Interviewer: The target is the jacalin-type lectin domain-containing protein from Methanococcus voltae: MAQNDNYIYSTEVGGVGGTPFTFMQESGTITSIKFNWSDQYKLLHHIEVKFINNANIYATGDPKGNHEVILEIDDDETIIGSVIGYKKGNDGRCTGVKLTTSKGKSIMAGYFEESLITTYTGKLAGIKGGAGSDIDRLGLIFLKK

The starting antibody Fv is: VH: EVQLVESGGGLVQPGGSLRLSCAASGFTIRDYFMSWVRQAPGKGLEWVATIRAQVDITYYLDSVKGRFTISRDSSKNTLYLQMNSLRAEDTAVYYCAPEIYPEGDYWGQGTLVTVSS VL: DIQMTQSPSSLSASVGDRVTITCKASQNIYGWVAWYQQKPGKAPKTLIYLASNLQTGVPSRFSGSGSGTDFTLTISSLQPEDFATYFCLQFLLFPYTFGQGTKVEIK

Modelled complex:
């Protein structure tokens, strides 16, 4: 119970479809996050994450888009700016993500033409949402200070 | 130790072309969103173009679309702005800069482009 | 396109004064605003990024605040070297857009 207070969960935004996922490791933080998206659909399709001290790749969605970018996050590096783009409703989707780190690295995936939400800042610890062939909804998970 | 140096400005007639360069040292430009920003004499700042980190996705001010091309050469750690079909209203000092660089502010000193007959 | 309306366009102040400059965005920009200082004939200098983060090397008398559409740069005690023109920039969505600038002059 007390250890669950170590995390901050952003609101999951998008739609209600897809299969639920939670990529999070006890005492772990994300060392890389990769997004795949398309110009044709203007949607995020696929996300991969890696965690510190873990060789596994955790992935959801279908990497069918024509673009991808990866953000590599150093051990002393935090997220200082964040935006998620999405479409609301039962057929809603996650459309885009923009992140900037404490070292000035930036990633921008997808599109921000409909609804937007800012998330928290801090050490990126996980992601949570729903996905099928697209990313239906997405939330970010941060360590508390 | 971090430095950005713009070059390639000069006097050119309307309809002419110039290629601006921004040589970077002390950081890897491919890891950052890199922009060109201009300032006409006696005027404010105007964003011109951005190239995204890692991918060659580019964005332009509407008035320069189709005439200007932002690019980078990662092996030379250099950002470019190819300017074609220049007009008098393109007269400005052109600066390059990363979108965010929290460790310090490293705007270049700018290079002057004058478009005049 | 997102419009950035900066006010005032100019102001006169004395050394030691508290100076406040505002930018209003035409839509929510979620804190994706930066503030720059520029002296005549010089390149801009970044003061604040992402609304409230002080750039390394910038004196603590500078601060940024705001949310949604309304953002403020504050100089708590104006110094002789602070007489300059100040710009805000939204960098949430392309095209990125600057405010028109605020010239801070000695009274």
């Amino acid at each position: 119970m007390a250890q669950n207070d170590n995390y901050i969960y952003s609101t999951e935004v998008g739609g209600v479809g897809g299969t639920p996922f939670t990529f999070m490791q006890e005492s772990g933080t994300i060392t890389s996050i990769k997004f795949n998206w398309s110009d044709q659909y203007k949607l995020l399709h696929h996300i991969e994450v890696k965690f510190i001290n873990n060789a596994n790749i955790y992935a959801t969605g279908d990497p069918k888009g024509n673009h991808e970018v990866i953000l590599e996050i150093d051990d002393d590096e935090t997220i200082i700016g964040s935006v998620i783009g999405y479409k609301k409703g039962n057929d809603g989707r996650c459309t885009g993500v923009k992140l900037t780190t404490s070292k000035g690295k930036s990633i921008m995936a997808g599109y921000f033409e409909e609804s937007l939400i800012t998330t928290y800042t801090g050490k990126l610890a996980g992601i949570k949402g729903g996905a099928g062939s697209d990313i239906d909804r997405l939330g970010l998970i941060f360590l508390k200070k | 130790e971090v430095q950005l140096v713009e070059s390639g400005g000069g006097l050119v007639q309307p309809g002419g072309s110039l290629r601006l360069s921004c040589a970077a040292s002390g950081f890897t430009i491919r890891d950052y969103f890199m922009s060109w920003v201009r300032q006409a004499p006696g005027k404010g700042l105007e964003w011109v173009a951005t190239i995204r980190a890692q991918v060659d996705i580019t964005y332009y001010l509407d008035s320069v679309k189709g005439r200007f091309t932002i690019s980078r050469d990662s092996s030379k750690n250099t950002l470019y702005l190819q300017m074609n079909s220049l007009r008098a209203e393109d007269t400005a000092v052109y600066y390059c800069a990363p979108e965010i660089y929290p460790e310090g502010d490293y705007w270049g000193q700018g290079t002057l482009v004058t478009v005049s007959s | 396109d997102i419009q950035m309306t900066q006010s005032p366009s100019s102001l006169s102040a004395s050394v030691g004064d508290r100076v406040t400059i505002t930018c209003k965005a035409s839509q929510n920009i979620y804190g994706w605003v930066a503030w720059y200082q520029q002296k005549p004939g010089k390149a801009p200098k970044t003061l604040i990024y992402l609304a409230s983060n002080l750039q390394t090397g910038v004196p603590s008398r500078f601060s940024g605040s705001g949310s949604g559409t309304d953002f403020t740069l504050t100089i708590s005690s104006l110094q002789p070297e602070d007489f300059a023109t100040y710009f805000c920039l939204q960098f949430l969505l392309f095209p990125y857009t600057f405010g028109q600038g605020t010239k801070v002059e000695i009274k």

Designer: All structures and effects here come from computation rather than experiment.

Interviewer: Numbering each chain sequentially, the first step is HC E99K/LC L92N. Heavy-chain E99 forms a salt bridge with target K98, while light-chain L92 rests against target V83 and hydrogen-bonds to K98 through its backbone. What happens to binding?

Designer: It's predicted to get much weaker, with no reliable bound structure. The new lysine may repel target K98, but either swap could be responsible.

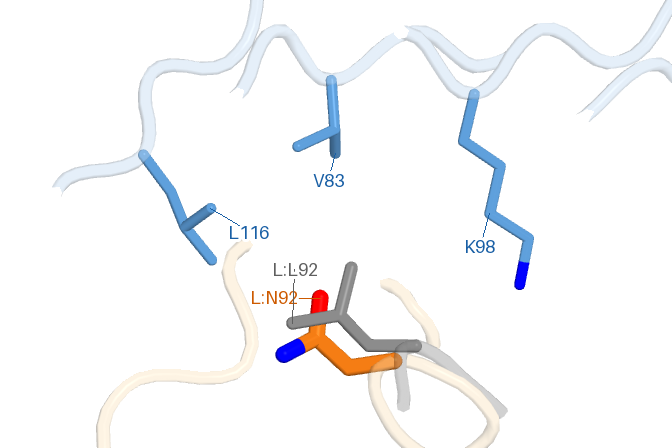
LC L92N is overlaid on the earlier pose, with the old side chain gray, the new one orange and target V83, K98 and L116 blue. The close-ups each come from a single predicted structure, whose polar contacts are dashed; only those that persist from model to model count as bonds in the text.

Interviewer: LC Y96 hydrogen-bonds to target K98. Is the effect of LC Y96L on affinity positive, negative or null?

Designer: Roughly null, as modelled, so the baseline stays. Leucine makes no lasting contact, suggesting that this hydrogen bond is dispensable.

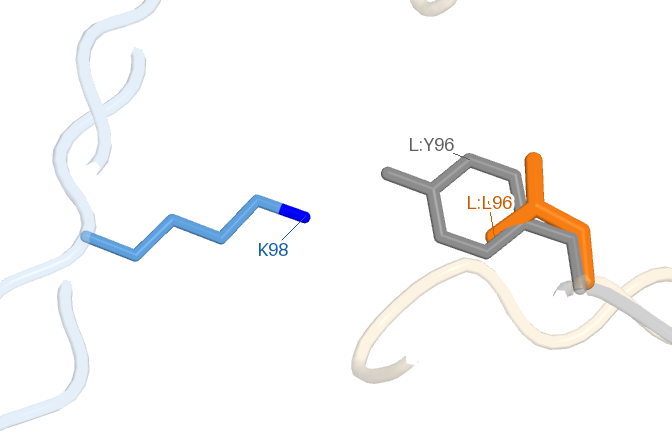
LC Y96L is shown with target K98.

Interviewer: LC Y30 lies against target L116 and T118 and hydrogen-bonds to the L116 backbone. Does LC Y30I reduce binding?

Designer: Yes, predicted binding drops. Isoleucine touches target V83 and T118 but loses L116, and LC W32 loses V83. A short, branched side chain probably covers this patch less well than a ring.

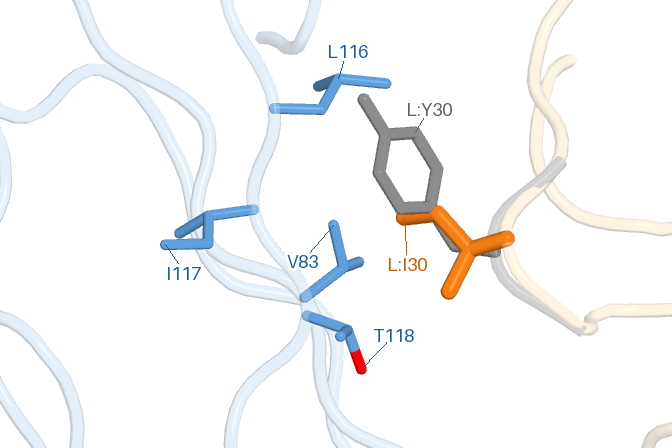
LC Y30I is shown with target V83, L116, I117 and T118.

Interviewer: HC A53 only grazes target S106, and LC Y30 has its original contacts back. How does HC A53Q/LC Y30F compare with the baseline?

Designer: It probably matches it in predicted binding, so neither swap is kept. Glutamine packs against target S106 and hydrogen-bonds to its backbone. Phenylalanine loses tyrosine's hydrogen bond but covers target V83, L116, I117 and T118, and LC L50 gains target T100. The added contacts bring no clear benefit.

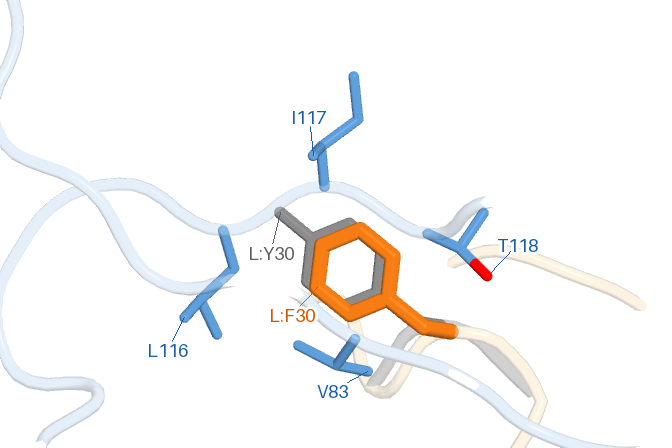
LC Y30F appears beside target V83, L116, I117 and T118.

Interviewer: HC D31 just brushes target K105 and S106. How would you describe the impact of HC D31K?

Designer: Most likely strongly negative, by the prediction. Lysine brushes the same residues, so contacts don't explain it. Replacing a negative charge with a positive one near target K105 may cause repulsion.

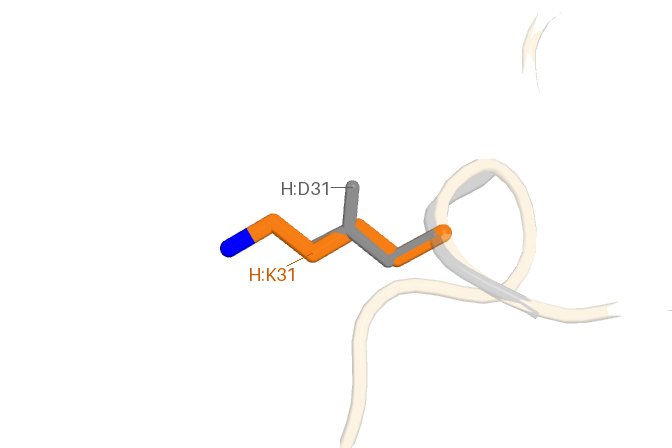
HC D31K is shown with no target residue close enough to draw.

Interviewer: LC L92 touches target V83 and has that backbone bond to K98. What happens if we go with LC L92F?

Designer: Modelled binding gets weaker. Phenylalanine touches target V83 and L116, but the K98 bond goes. LC Y30 also loses target T118, and LC W32 loses target S82. The ring may push its neighbours out of place.

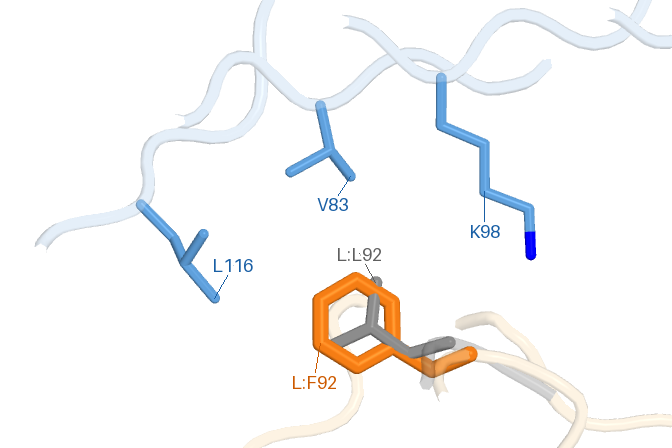
LC L92F is shown with target V83, K98 and L116.

Interviewer: Is the effect of LC L92W, replacing that same leucine, positive, negative or null?

Designer: Strongly negative in the prediction. Tryptophan touches target V83 and S115, again without the K98 bond. LC Y30 loses target L116 and HC R52 loses target W37, though HC Y32 gains target K105. Extra bulk here seems to disturb the wider fit.

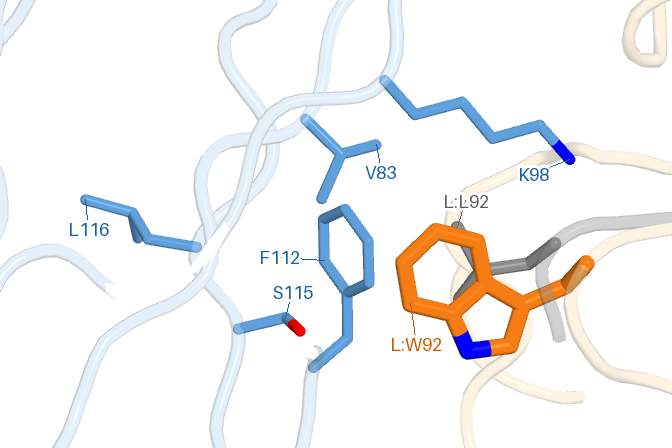
LC L92W appears among target V83, K98, F112, S115 and L116.

Interviewer: HC P102 sits against target K103 and G104. Does HC P102E reduce binding?

Designer: Yes, predicted binding falls sharply. Glutamate touches target K103 without a salt bridge and loses G104, while HC Y32 loses its hydrogen bond to the K103 backbone. Proline's shape probably matters more than a complementary charge.

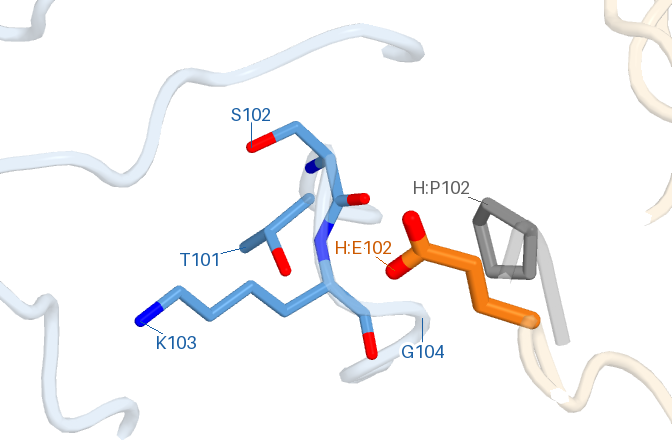
HC P102E is shown with target T101, S102, K103 and G104.

Interviewer: Evaluate HC P102W, at the same proline, against the baseline.

Designer: It's expected to underperform badly. Tryptophan also keeps target K103 and loses G104. Farther away, HC R52 loses target W37 and LC L92 loses target V83. With both replacements, target V69 passes from HC V55 to HC Q54, suggesting that the compact, rigid proline helps seat the whole binder.

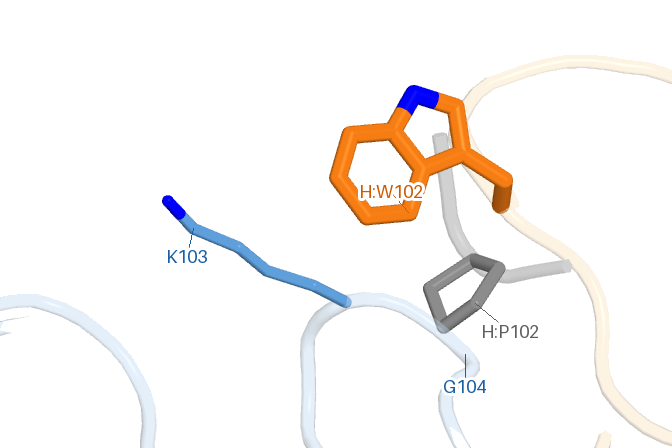
HC P102W is shown near target K103 and G104, with the old binder overlaid on the new pose.

Interviewer: HC I100 contacts target T100, and LC F94 skims target M108. What's the impact of HC I100V/LC F94N?

Designer: Most likely negligible, as computed, and the baseline stays. Valine touches target T100 and G104, asparagine has no stable contact, and HC R52 loses target W37. The smaller side chains appear tolerated, at least together.

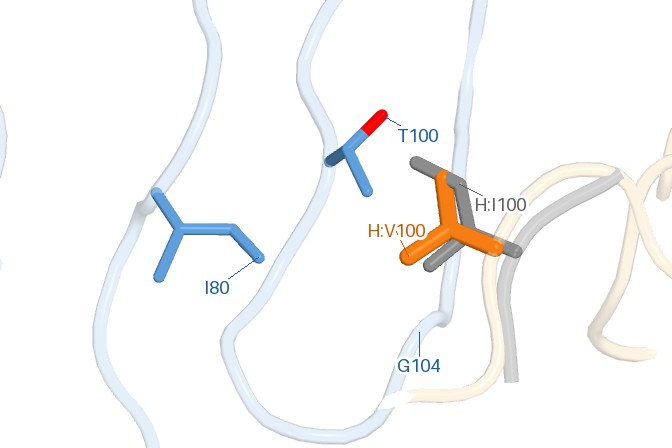
HC I100V is shown with target I80, T100 and G104.

Interviewer: HC Q54 hydrogen-bonds to the backbone of target I70, as LC Y30 does to that of target L116. What happens with HC Q54N/LC Y30F?

Designer: Predicted binding improves, and this becomes the baseline. Both hydrogen bonds go: asparagine only grazes target I70, while phenylalanine still lies against L116 and T118. The contacts don't explain the gain, and neither swap is tested alone, so the credit stays with the pair.

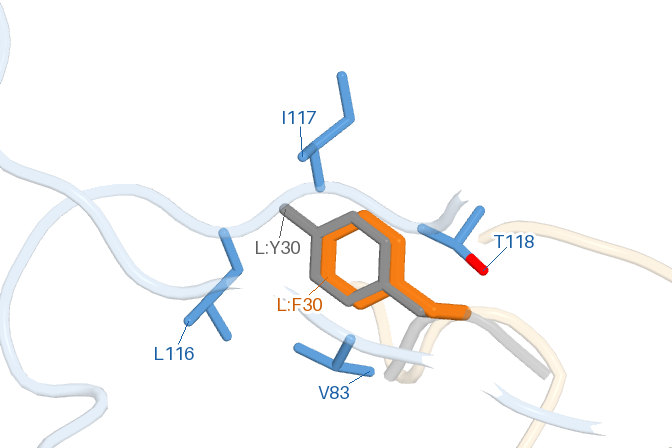
LC Y30F is shown with target V83, L116, I117 and T118.

Interviewer: LC L92 still holds target V83 and K98, and LC F94 skims target M108. Is LC L92E/LC F94A positive, negative or null?

Designer: Strongly negative for computed affinity. Glutamate merely brushes target S115, alanine makes no lasting contact, and packing against target W37, I107 and L116 suffers elsewhere. A charge probably suits the nonpolar V83 patch poorly, though the alanine may contribute.

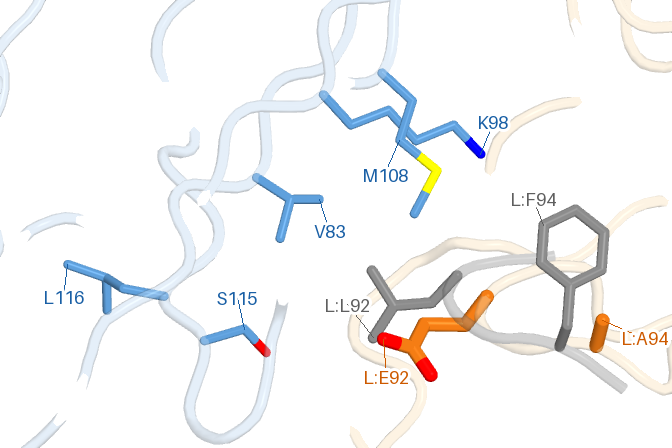
LC L92E/LC F94A is shown with target V83, K98, M108, S115 and L116.

Interviewer: HC P102 meets target K103 and G104, and LC F30 meets target L116 and T118. Does HC P102R/LC F30R reduce binding?

Designer: Yes, greatly in the prediction, which finds no convincing complex. Removing the proline, removing the aromatic ring or adding positive charge near the target's lysines could each be responsible.

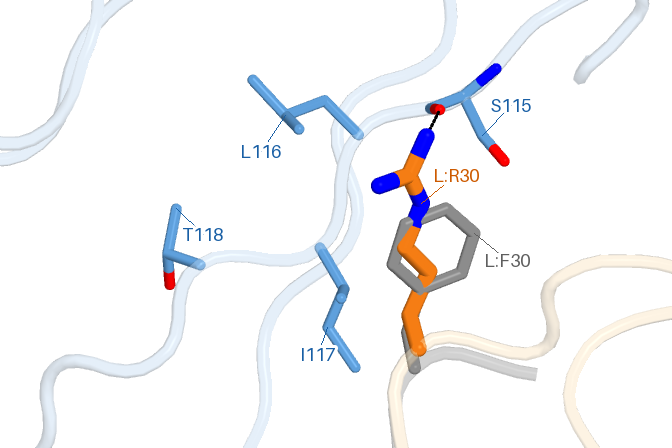
LC F30R appears with target S115, L116, I117 and T118.

Interviewer: HC D31 now rests against target K105, and LC L92 retains target V83 and K98. How does HC D31E/LC L92D compare with the baseline?

Designer: It's predicted to fall far short, with no dependable pose. I suspect the loss of leucine, given the other swaps there, but the milder HC change can't be cleared.

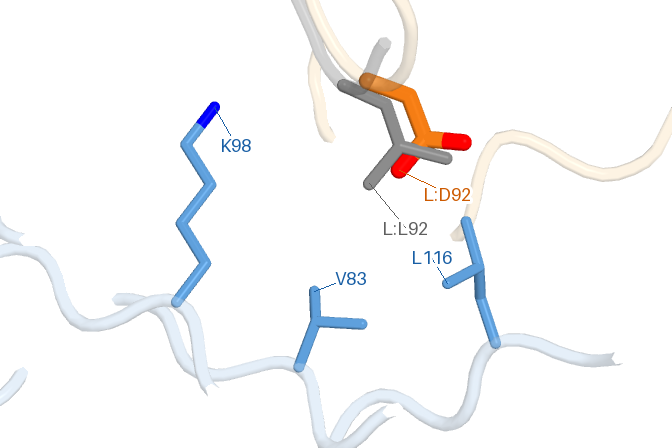
LC L92D is shown with target V83, K98 and L116.

Interviewer: HC R52 packs against target M108 and hydrogen-bonds to its backbone. How would you describe the impact of HC R52Q?

Designer: Most likely positive, as modelled, and it joins the baseline. Glutamine keeps both interactions, although HC Y32 loses its hydrogen bond to target K103. Doing the same job without a positive charge may lower the cost of shedding water.

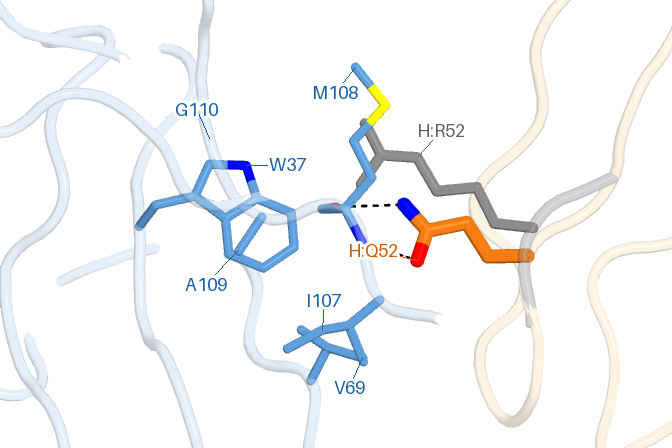
HC R52Q is shown with target W37, V69, I107, M108, A109 and G110.

Interviewer: In this baseline, HC E99 only grazes target K98 and S106, while LC F94 packs against target M108. What happens with HC E99R/LC F94H?

Designer: Binding is expected to weaken. Arginine finds no steady partner, histidine scarcely reaches target M108, and LC Y96 loses its bond to target K98. HC I100 loses target G104, though HC I57 gains target H67. Repulsion from K98 and poorer packing are both plausible.

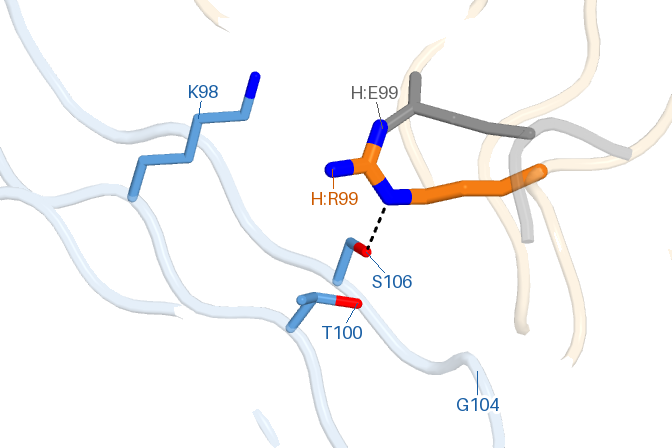
HC E99R is shown with target K98, T100, G104 and S106.

Interviewer: Which design comes out best overall?

Designer: The one carrying HC R52Q/HC Q54N/LC Y30F, predicted to bind far better than the start, with a confidently modelled interface: VH: EVQLVESGGGLVQPGGSLRLSCAASGFTIRDYFMSWVRQAPGKGLEWVATIQANVDITYYLDSVKGRFTISRDSSKNTLYLQMNSLRAEDTAVYYCAPEIYPEGDYWGQGTLVTVSS VL: DIQMTQSPSSLSASVGDRVTITCKASQNIFGWVAWYQQKPGKAPKTLIYLASNLQTGVPSRFSGSGSGTDFTLTISSLQPEDFATYFCLQFLLFPYTFGQGTKVEIK

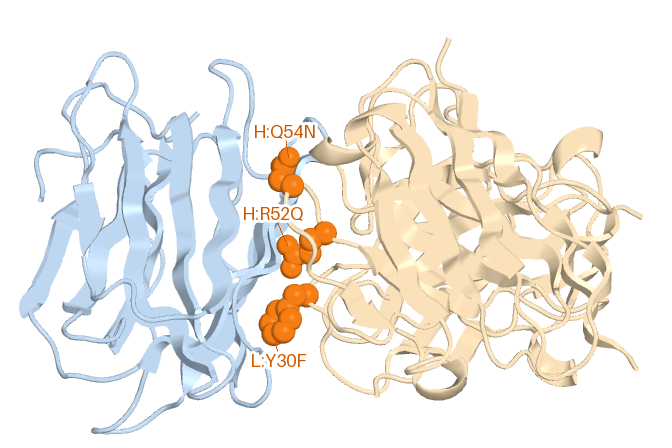
The final complex shows the target in pale blue, the binder in pale orange and the changed side chains as orange spheres.

Interviewer: What does this target want from a binder?

Designer: The predictions favor nonpolar cover for its strands: an aromatic ring at LC 30 over target L116 to T118, and leucine at LC 92 against target V83, its backbone bonded to K98. LC W32 spans target G81 to V83, K98 and T100, and HC F33 covers target S106 to M108, though neither is varied.

They also favor proline at HC 102 against target K103 and G104, and neutral glutamine at HC 52 bonded to the target M108 backbone. Asparagine at HC 54 is supported only together with LC F30. LC Y96 seems more forgiving, as do HC I100 and LC F94 when trimmed together.

They disfavor bulky rings at LC 92, isoleucine at LC 30 and lysine at HC 31. Paired swaps also argue, less firmly, against polar residues at LC 92 and positive charge at HC 99.